Researcher: The site pairs a glycine-rich loop, whose backbone offers hydrogen bonds, with a helix where hydrophobic side chains sit among charged ones. A binder has to cover the greasy part without leaving the polar groups stranded. The target is an RNA-binding protein from Endozoicomonas montiporae, possibly just one domain of it.

Target sequence: MSLSTDRKKHFRSLGHKLKPVVMVAGKGMTEGVVEEALRALTDHELIKVKFAVGDRDVKKAMIDELVKQTECELVQTIGNIALVYKENKDAKPNLSNVKSF

Starting nanobody, numbered sequentially along the chain: QVQLQESGGGLVQAGDSLRLSCTTSGSTSSIRAMGWFRQAPGEEREFGASILLDRYIKYADSVKGRFTISRDNAKNTVYLQMNSLKAEDTAVYYCAATNLWVLIELEEFAYWGQGTQVTVSS

Predicted structure:
């Protein structure tokens, strides 16, 4: 389900205090990285992923593959960090970054 | 453990076309990117074209629109189709590969072929 403009603005506000919980380096979107991202999205729904690469075209490729392979939605890109969202209706309120209000 | 073999170089006239081939062998399953670099006499080796994950392609500005990189996975071969060749394209062309997600950074390519000479006369 695609995020509305208002929900994206809200998620950007929530994301301001978040720290990256997934790191992607030169080997890219490996099976292990994808699994780590899926676990984090399942628990927290809204996460930051950091891309430790200097080439912006490579970073774009990494973000494209992250979105494709996890079926998340890109909320925002800030430098080498992507804020991404995947709804999990069963996420625990104390773990979800969008349900703890 | 990855070997690269270029072919297809030669002497041609300005305006002609050439197709370079690069066949890979060895432990190829971990390769994520392949590319073509070139070195003219007295110059440093420079980026020409690259392909990452068979999907993300980058060209140097000097060859964009004239050169096309492509891949035949069945033959473990990457091609460089060079059209509308100019004298400035004269160089040794090197095939390169890496297991990293890289498009242009020469230092990040771990495997290199021996090079093939392309000479473009007027």
């Amino acid at each position: 389900m695609s995020l509305s403009t208002d929900r994206k603005k809200h998620f950007r506000s929530l994301g301001h205090k978040l720290k990256p919980v997934v790191m992607v380096a030169g080997k890219g979107m490996t099976e292990g990285v994808v699994e780590e991202a899926l676990r984090a999205l399942t628990d927290h729904e809204l996460i930051k992923v950091k891309f430790a690469v200097g080439d912006r075209d490579v970073k774009k490729a990494m973000i494209d593959e992250l979105v494709k392979q996890t079926e998340c939605e890109l909320v925002q890109t800030i430098g080498n960090i992507a804020l991404v969202y995947k709804e999990n209706k069963d996420a625990k309120p104390n773990l979800s970054n969008v349900k703890s209000f | 453990q990855v070997q690269l073999q270029e072919s297809g170089g030669g002497l041609v006239q300005a305006g002609d076309s050439l197709r370079l081939s690069c066949t890979t062998s060895g432990s190829t399953s971990s390769i994520r990117a392949m590319g073509w670099f070139r070195q003219a006499p007295g110059e440093e080796r420079e980026f020409g074209a690259s392909i990452l994950l068979d999907r993300y392609i980058k060209y140097a500005d000097s060859v964009k629109g004239r050169f096309t990189i492509s891949r035949d996975n069945a033959k473990n071969t990457v091609y460089l189709q060079m059209n509308s060749l100019k004298a400035e394209d004269t160089a040794v062309y090197y095939c390169a590969a890496t297991n990293l997600w890289v498009l242009i950074e020469l230092e990040e390519f771990a495997y290199w072929g021996q090079g093939t000479q392309v000479t473009v006369s007027s």

Modeller: The structures and binding outcomes here are all computed, and nothing is measured. Initially, the binder's Trp101 in CDR3 bridges target loop residues Gly26 to Met29 and the helix, with Leu103 alongside. From CDR2, Leu53 and Tyr56 rest on the helix, while Arg55 and Lys58 form salt bridges with target Glu65 and Asp57 respectively.

Researcher: All mutations are in the binder, and the parent is the best design so far. How does Tyr56→His/Leu100→Phe stack up against it?

Modeller: It is predicted to fall far behind, with no reliable pose. Tyr56 packs on target Ala61 and hydrogen-bonds to Glu65, which the shorter histidine may not reach. Leu100 in CDR3 only grazes target Gly26 and Lys27. Either mutation could be responsible.

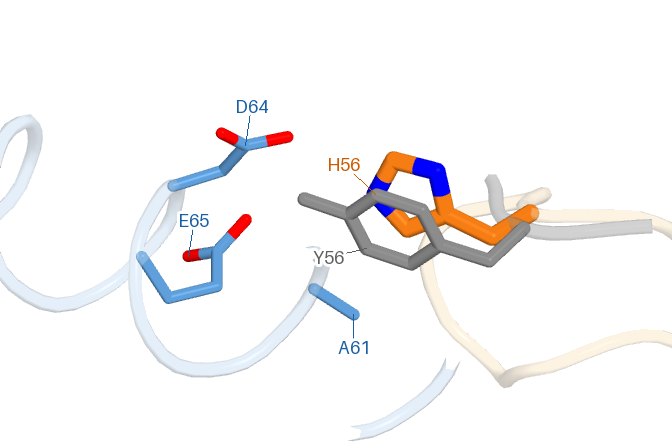
Tyr56→His overlaid on the parent's pose near target Ala61, Asp64 and Glu65, with the old side chain gray, the new one orange and target residues blue. Each close-up shows one of several predicted models, with close polar atoms joined by dashes; some don't hold up in repeat predictions, and the text doesn't count them.

Researcher: After Arg32→Asp/Leu103→Phe, how well does it bind?

Modeller: Far better, by prediction, so this becomes the parent. Phe103 covers target Asp57 and Val58 as leucine does, perhaps more fully. In CDR1, Arg32 has no steady contact, whereas Asp32 brushes target Lys27, a plausible charge match. Neither mutation can take sole credit.

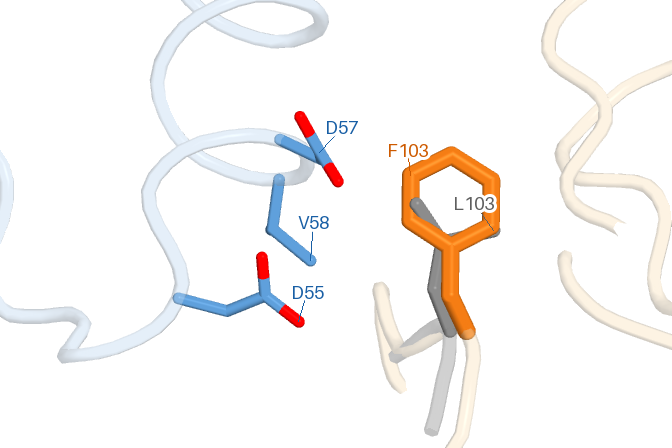
Leu103→Phe beside target Asp55, Asp57 and Val58.

Researcher: If we make Ile57→Thr/Glu108→Lys, do we lose affinity?

Modeller: No, predicted affinity rises, and both mutations carry forward. Neither position, in CDR2 and CDR3 respectively, steadily touches the target before or after, so the contacts don't explain the gain.

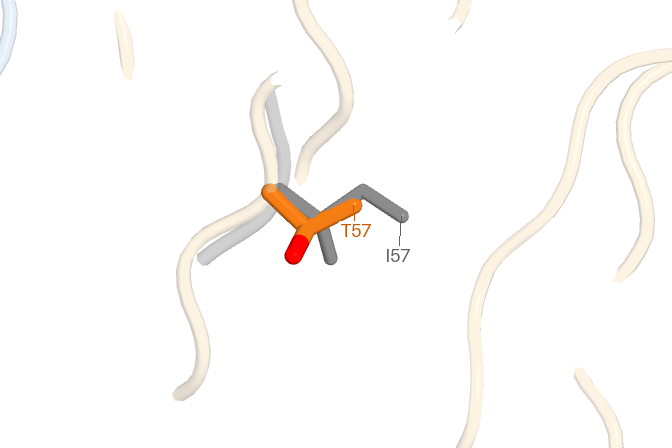
Ile57→Thr, with no target residue near enough to draw.

Researcher: How does Leu53→Ser/Tyr56→Phe compare with the parent?

Modeller: It is predicted to trail it. Phe56 keeps the tyrosine's packing on target Ala61 and Asp64, but loses both packing and hydrogen bond at Glu65. Ser53 scarcely reaches that same glutamate, which leucine rests against. Loosening the hold on Glu65 from both positions probably explains the drop.

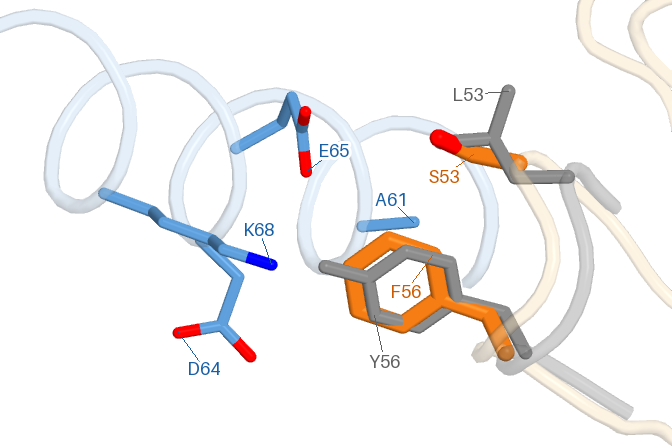
Leu53→Ser/Tyr56→Phe near target Ala61, Asp64, Glu65 and Lys68.

Researcher: What is binding like after Asp32→Glu/Trp101→His?

Modeller: Probably much weaker, and no dependable pose emerges. Trp101 hydrogen-bonds to the backbone of target Gly26 and Lys27, and packs on Lys27, Gly28, Met29, Ala61, Met62 and Glu65. Histidine may be too small to span that surface, though the change at 32, near target Lys27, could contribute.

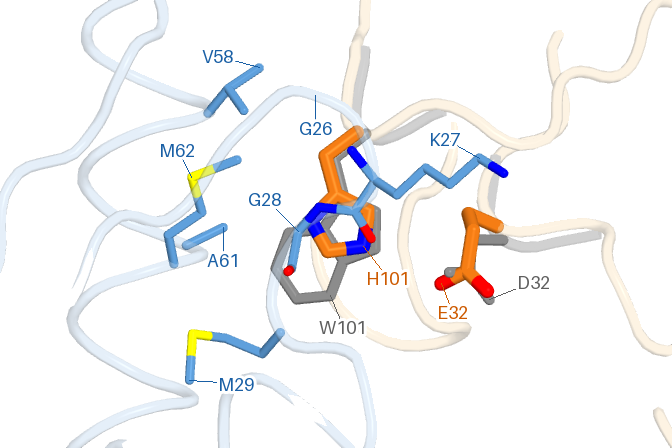
Asp32→Glu/Trp101→His overlaid on the parent's pose, by target Gly26 to Met29, Val58, Ala61 and Met62.

Researcher: Does Asp32→Val/Trp101→Glu cost affinity?

Modeller: Yes, predicted affinity falls sharply, and the complex is uncertain. Glutamate would put a charge where the indole lies against the target's methionines, and valine removes a possible partner for target Lys27.

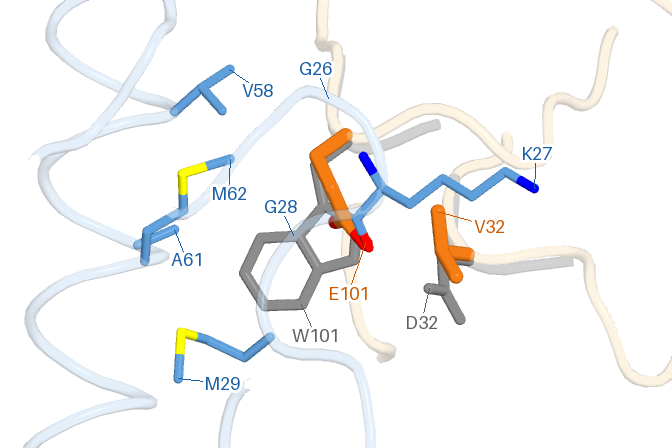
Asp32→Val/Trp101→Glu overlaid on the parent's pose, by target Gly26 to Met29, Val58, Ala61 and Met62.

Researcher: Where does Leu52→Ser/Tyr56→Ala stand against the parent?

Modeller: Far behind in the predictions, without a trustworthy pose. Leu52 in CDR2 only skims target Ala61, so I suspect mainly the loss of Tyr56's ring and hydroxyl from the helix. Serine could also unsettle the binder's loop.

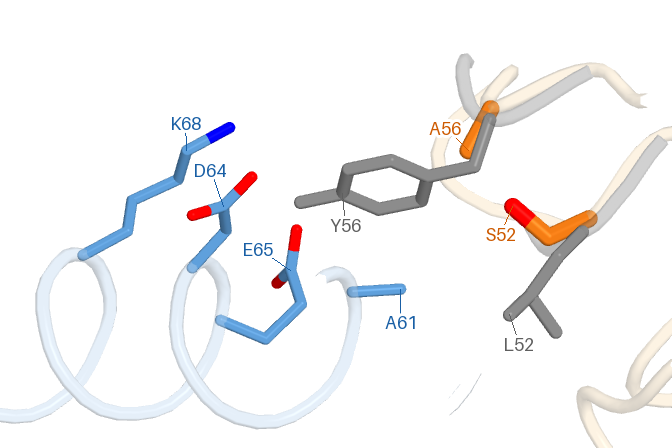
Leu52→Ser/Tyr56→Ala overlaid on the parent's pose, near target Ala61, Asp64, Glu65 and Lys68.

Researcher: With Tyr56→Leu/Phe103→Pro, how well does it bind?

Modeller: Probably far less well, and its placement is unclear. Leucine cannot supply the tyrosine's hydrogen bond to target Glu65. Proline removes the ring lying on target Asp57 and Val58, and may distort CDR3.

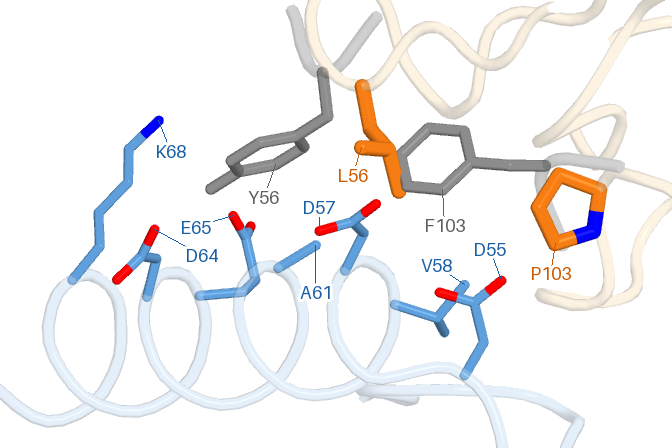
Tyr56→Leu/Phe103→Pro near target Asp55, Asp57, Val58, Ala61, Asp64, Glu65 and Lys68.

Researcher: Do we lose affinity with Tyr56→Val/Leu100→Arg?

Modeller: Yes, the predicted loss is large, and no pose is convincing. Valine lacks tyrosine's reach along the helix. Leu100 packs on target Gly26 in this parent, and arginine there might be repelled by neighbouring Lys27.

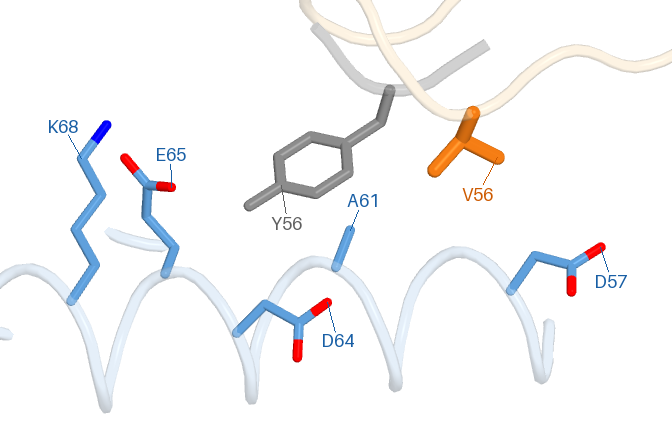
Tyr56→Val near target Asp57, Ala61, Asp64, Glu65 and Lys68.

Researcher: How does Leu100→Met/Phe103→Ala measure up?

Modeller: It is predicted to be behind the parent. Met100 keeps the packing on target Gly26, but Ala103 only grazes target Asp55 and Val58, where phenylalanine presses on Asp57 and Val58. That lost coverage is the likelier cause.

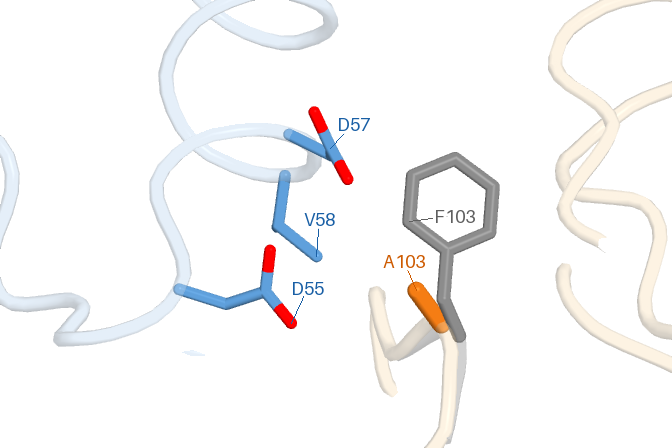
Phe103→Ala beside target Asp55, Asp57 and Val58.

Researcher: After Leu52→Ile/Arg55→Tyr, how is binding?

Modeller: Probably about as good as before, so the parent stays. Arg55 forms a salt bridge with target Glu65 but sits near the like charge of Lys68. Tyr55 hydrogen-bonds to both and packs on Glu65, which may be an even trade. Ile52 loses the faint touch on target Ala61, while binder Tyr56 gains a hydrogen bond to Glu65's backbone.

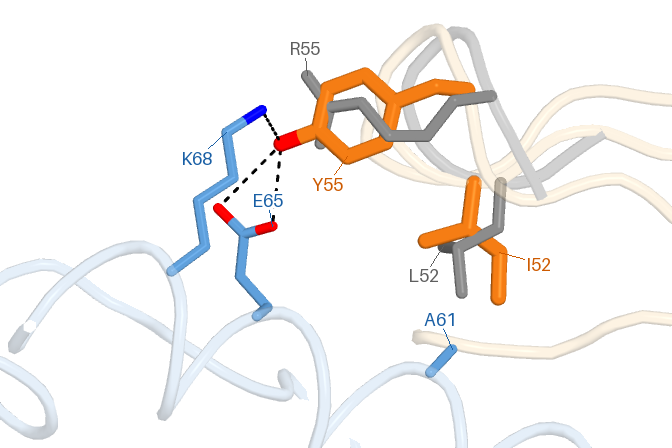
Leu52→Ile/Arg55→Tyr near target Ala61, Glu65 and Lys68.

Researcher: Would Arg55→Phe/Leu100→Ile lower affinity?

Modeller: Yes, predicted affinity falls. Ile100 still packs on target Gly26, but Phe55 gives up the salt bridge and makes only glancing contact with target Glu65 and Lys68. Set beside the tyrosine mutant, this suggests position 55 needs a polar tip.

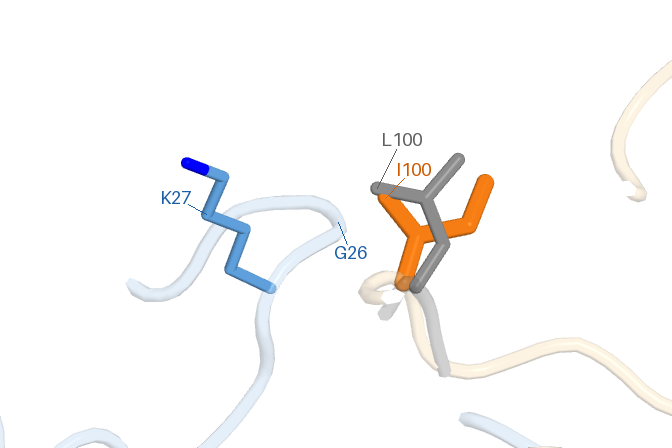
Leu100→Ile beside target Gly26 and Lys27.

Researcher: How does Leu52→Ile/Ala110→Asp stack up?

Modeller: It is predicted to be ahead, and becomes the parent. Ile52 drops the light contact with target Ala61, and position 110 in CDR3 has no steady contact either way. However, binder Arg55 now packs on target Lys68, and Tyr56 again gains the bond to Glu65's backbone. Both Ile52 mutants show that bond, hinting at a subtle shift in CDR2, though Asp110 may share the credit.

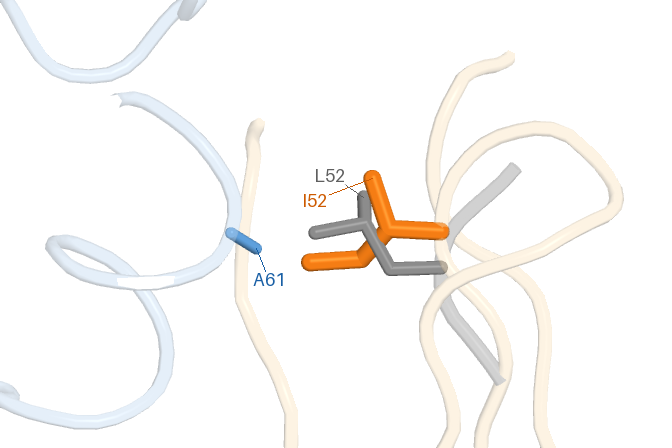
Leu52→Ile near target Ala61.

Researcher: How well does Tyr56→Val/Phe103→Trp bind?

Modeller: Probably much less well, with no settled pose. Valine cannot reproduce the tyrosine's hydrogen bonding and packing around target Glu65. Tryptophan might crowd target Asp57 and Val58, but Val56 also appears in an earlier large loss, so Trp103 is hard to judge.

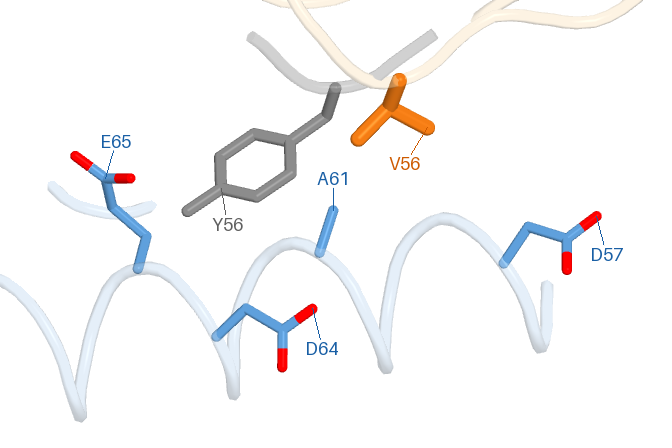
Tyr56→Val near target Asp57, Ala61, Asp64 and Glu65.

Researcher: If we make Leu53→Ala/Trp101→Met, does affinity drop?

Modeller: Yes, steeply in the predictions, leaving the pose in doubt. Alanine shortens a side chain resting on target Glu65. Methionine is hydrophobic, but lacks the broad, rigid ring that lies between the target's loop and helix.

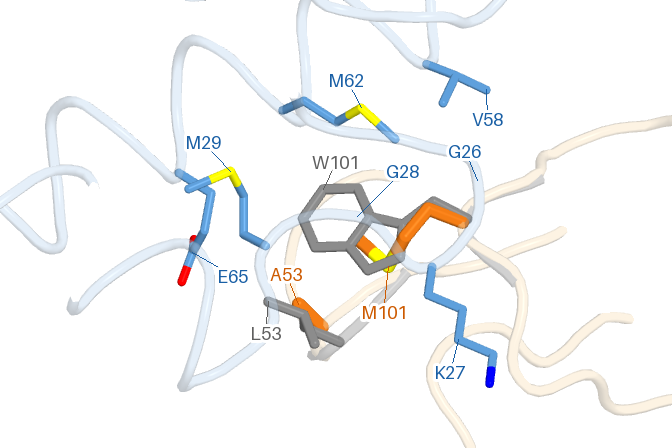
Leu53→Ala/Trp101→Met overlaid on the parent's pose, by target Gly26 to Met29, Val58, Met62 and Glu65.

Researcher: How does Val102→Ala/Phe103→Gly fare against the parent?

Modeller: It is predicted to lag far behind, and cannot be placed reliably. Val102 in CDR3 only brushes target Val58, while Phe103 covers it and Asp57. Trimming both would bare that patch, and glycine may loosen the loop carrying Trp101.

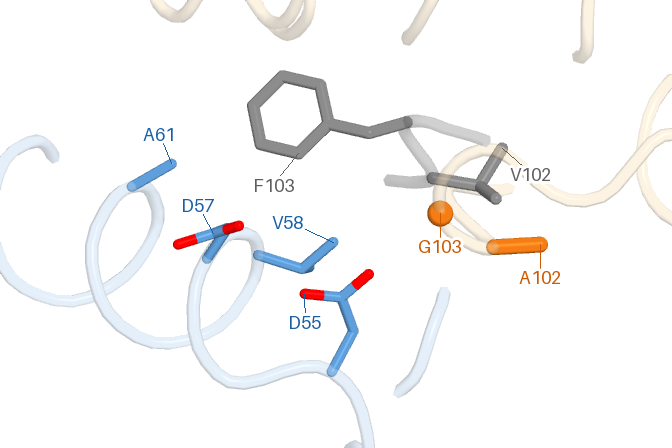
Val102→Ala/Phe103→Gly overlaid on the parent's pose, near target Asp55, Asp57, Val58 and Ala61.

Researcher: And binding after Asn99→Glu/Trp101→Met?

Modeller: Probably far weaker, with no credible pose. Asn99 in CDR3 lightly touches target Lys27. Glutamate could in principle pair with that lysine, but any benefit apparently cannot offset losing the tryptophan.

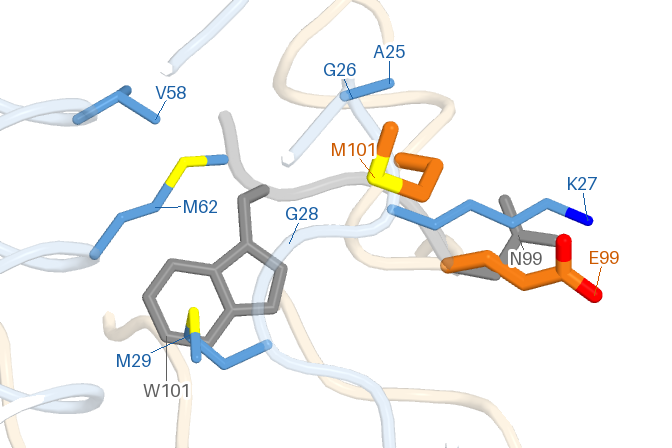
Asn99→Glu/Trp101→Met overlaid on the parent's pose, by target Ala25 to Met29, Val58 and Met62.

Researcher: Is affinity lost with Tyr56→Asn/Asn99→Ser?

Modeller: Yes, the computed loss is large, and the binding mode is unresolved. Asparagine can hydrogen-bond, but is probably too short to replace the ring along target Ala61, Asp64 and Glu65. Position 99 has only its slight contact with target Lys27 to lose.

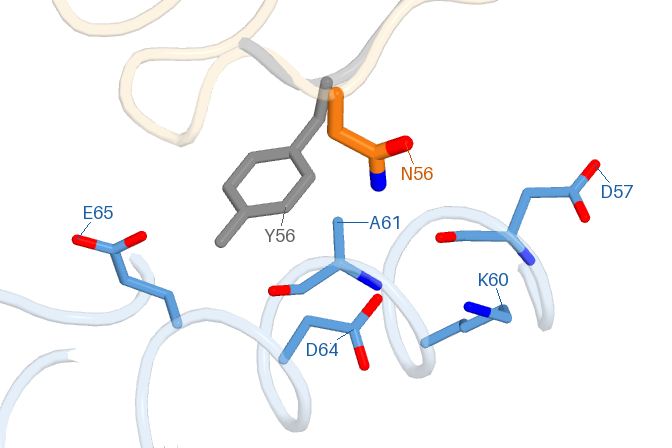
Tyr56→Asn near target Asp57, Lys60, Ala61, Asp64 and Glu65.

Researcher: Which design is best overall?

Modeller: The one carrying Arg32→Asp/Leu52→Ile/Ile57→Thr/Leu103→Phe/Glu108→Lys/Ala110→Asp. It has a confidently modelled interface and is predicted to bind far better than the start.

Final sequence: QVQLQESGGGLVQAGDSLRLSCTTSGSTSSIDAMGWFRQAPGEEREFGASIILDRYTKYADSVKGRFTISRDNAKNTVYLQMNSLKAEDTAVYYCAATNLWVFIELEKFDYWGQGTQVTVSS

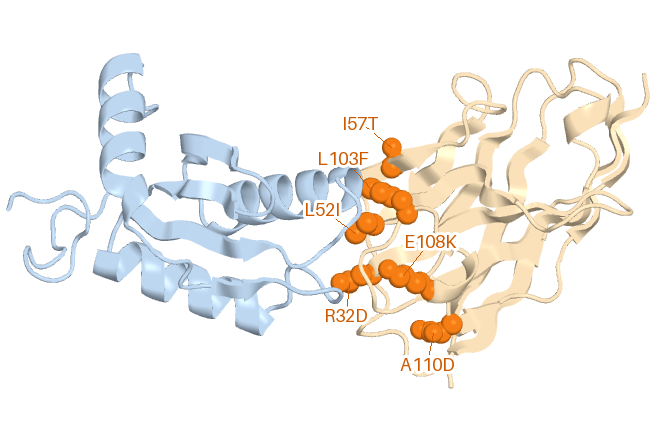
The final complex, with the target pale blue, the binder pale orange and side chains that differ from the start as orange spheres.

Researcher: What does this target want from a binder?

Modeller: The predictions favor Trp101 bridging the target's loop and helix, and Tyr56 lying along the helix and hydrogen-bonding to Glu65. Every mutant replacing either fares worse, though always alongside another mutation. They also favor a large hydrophobic residue at 103, such as phenylalanine, over target Asp57 and Val58, with leucines kept at 53 and 100. Position 55 suits a long side chain with a polar tip, arginine or tyrosine, and binder Lys58 retains its salt bridge to target Asp57. Changes away from the contacts can help too, for less evident reasons. The predictions argue against shrinking the aromatic side chains, putting a charge at 101, or removing the polar groups that meet target Glu65.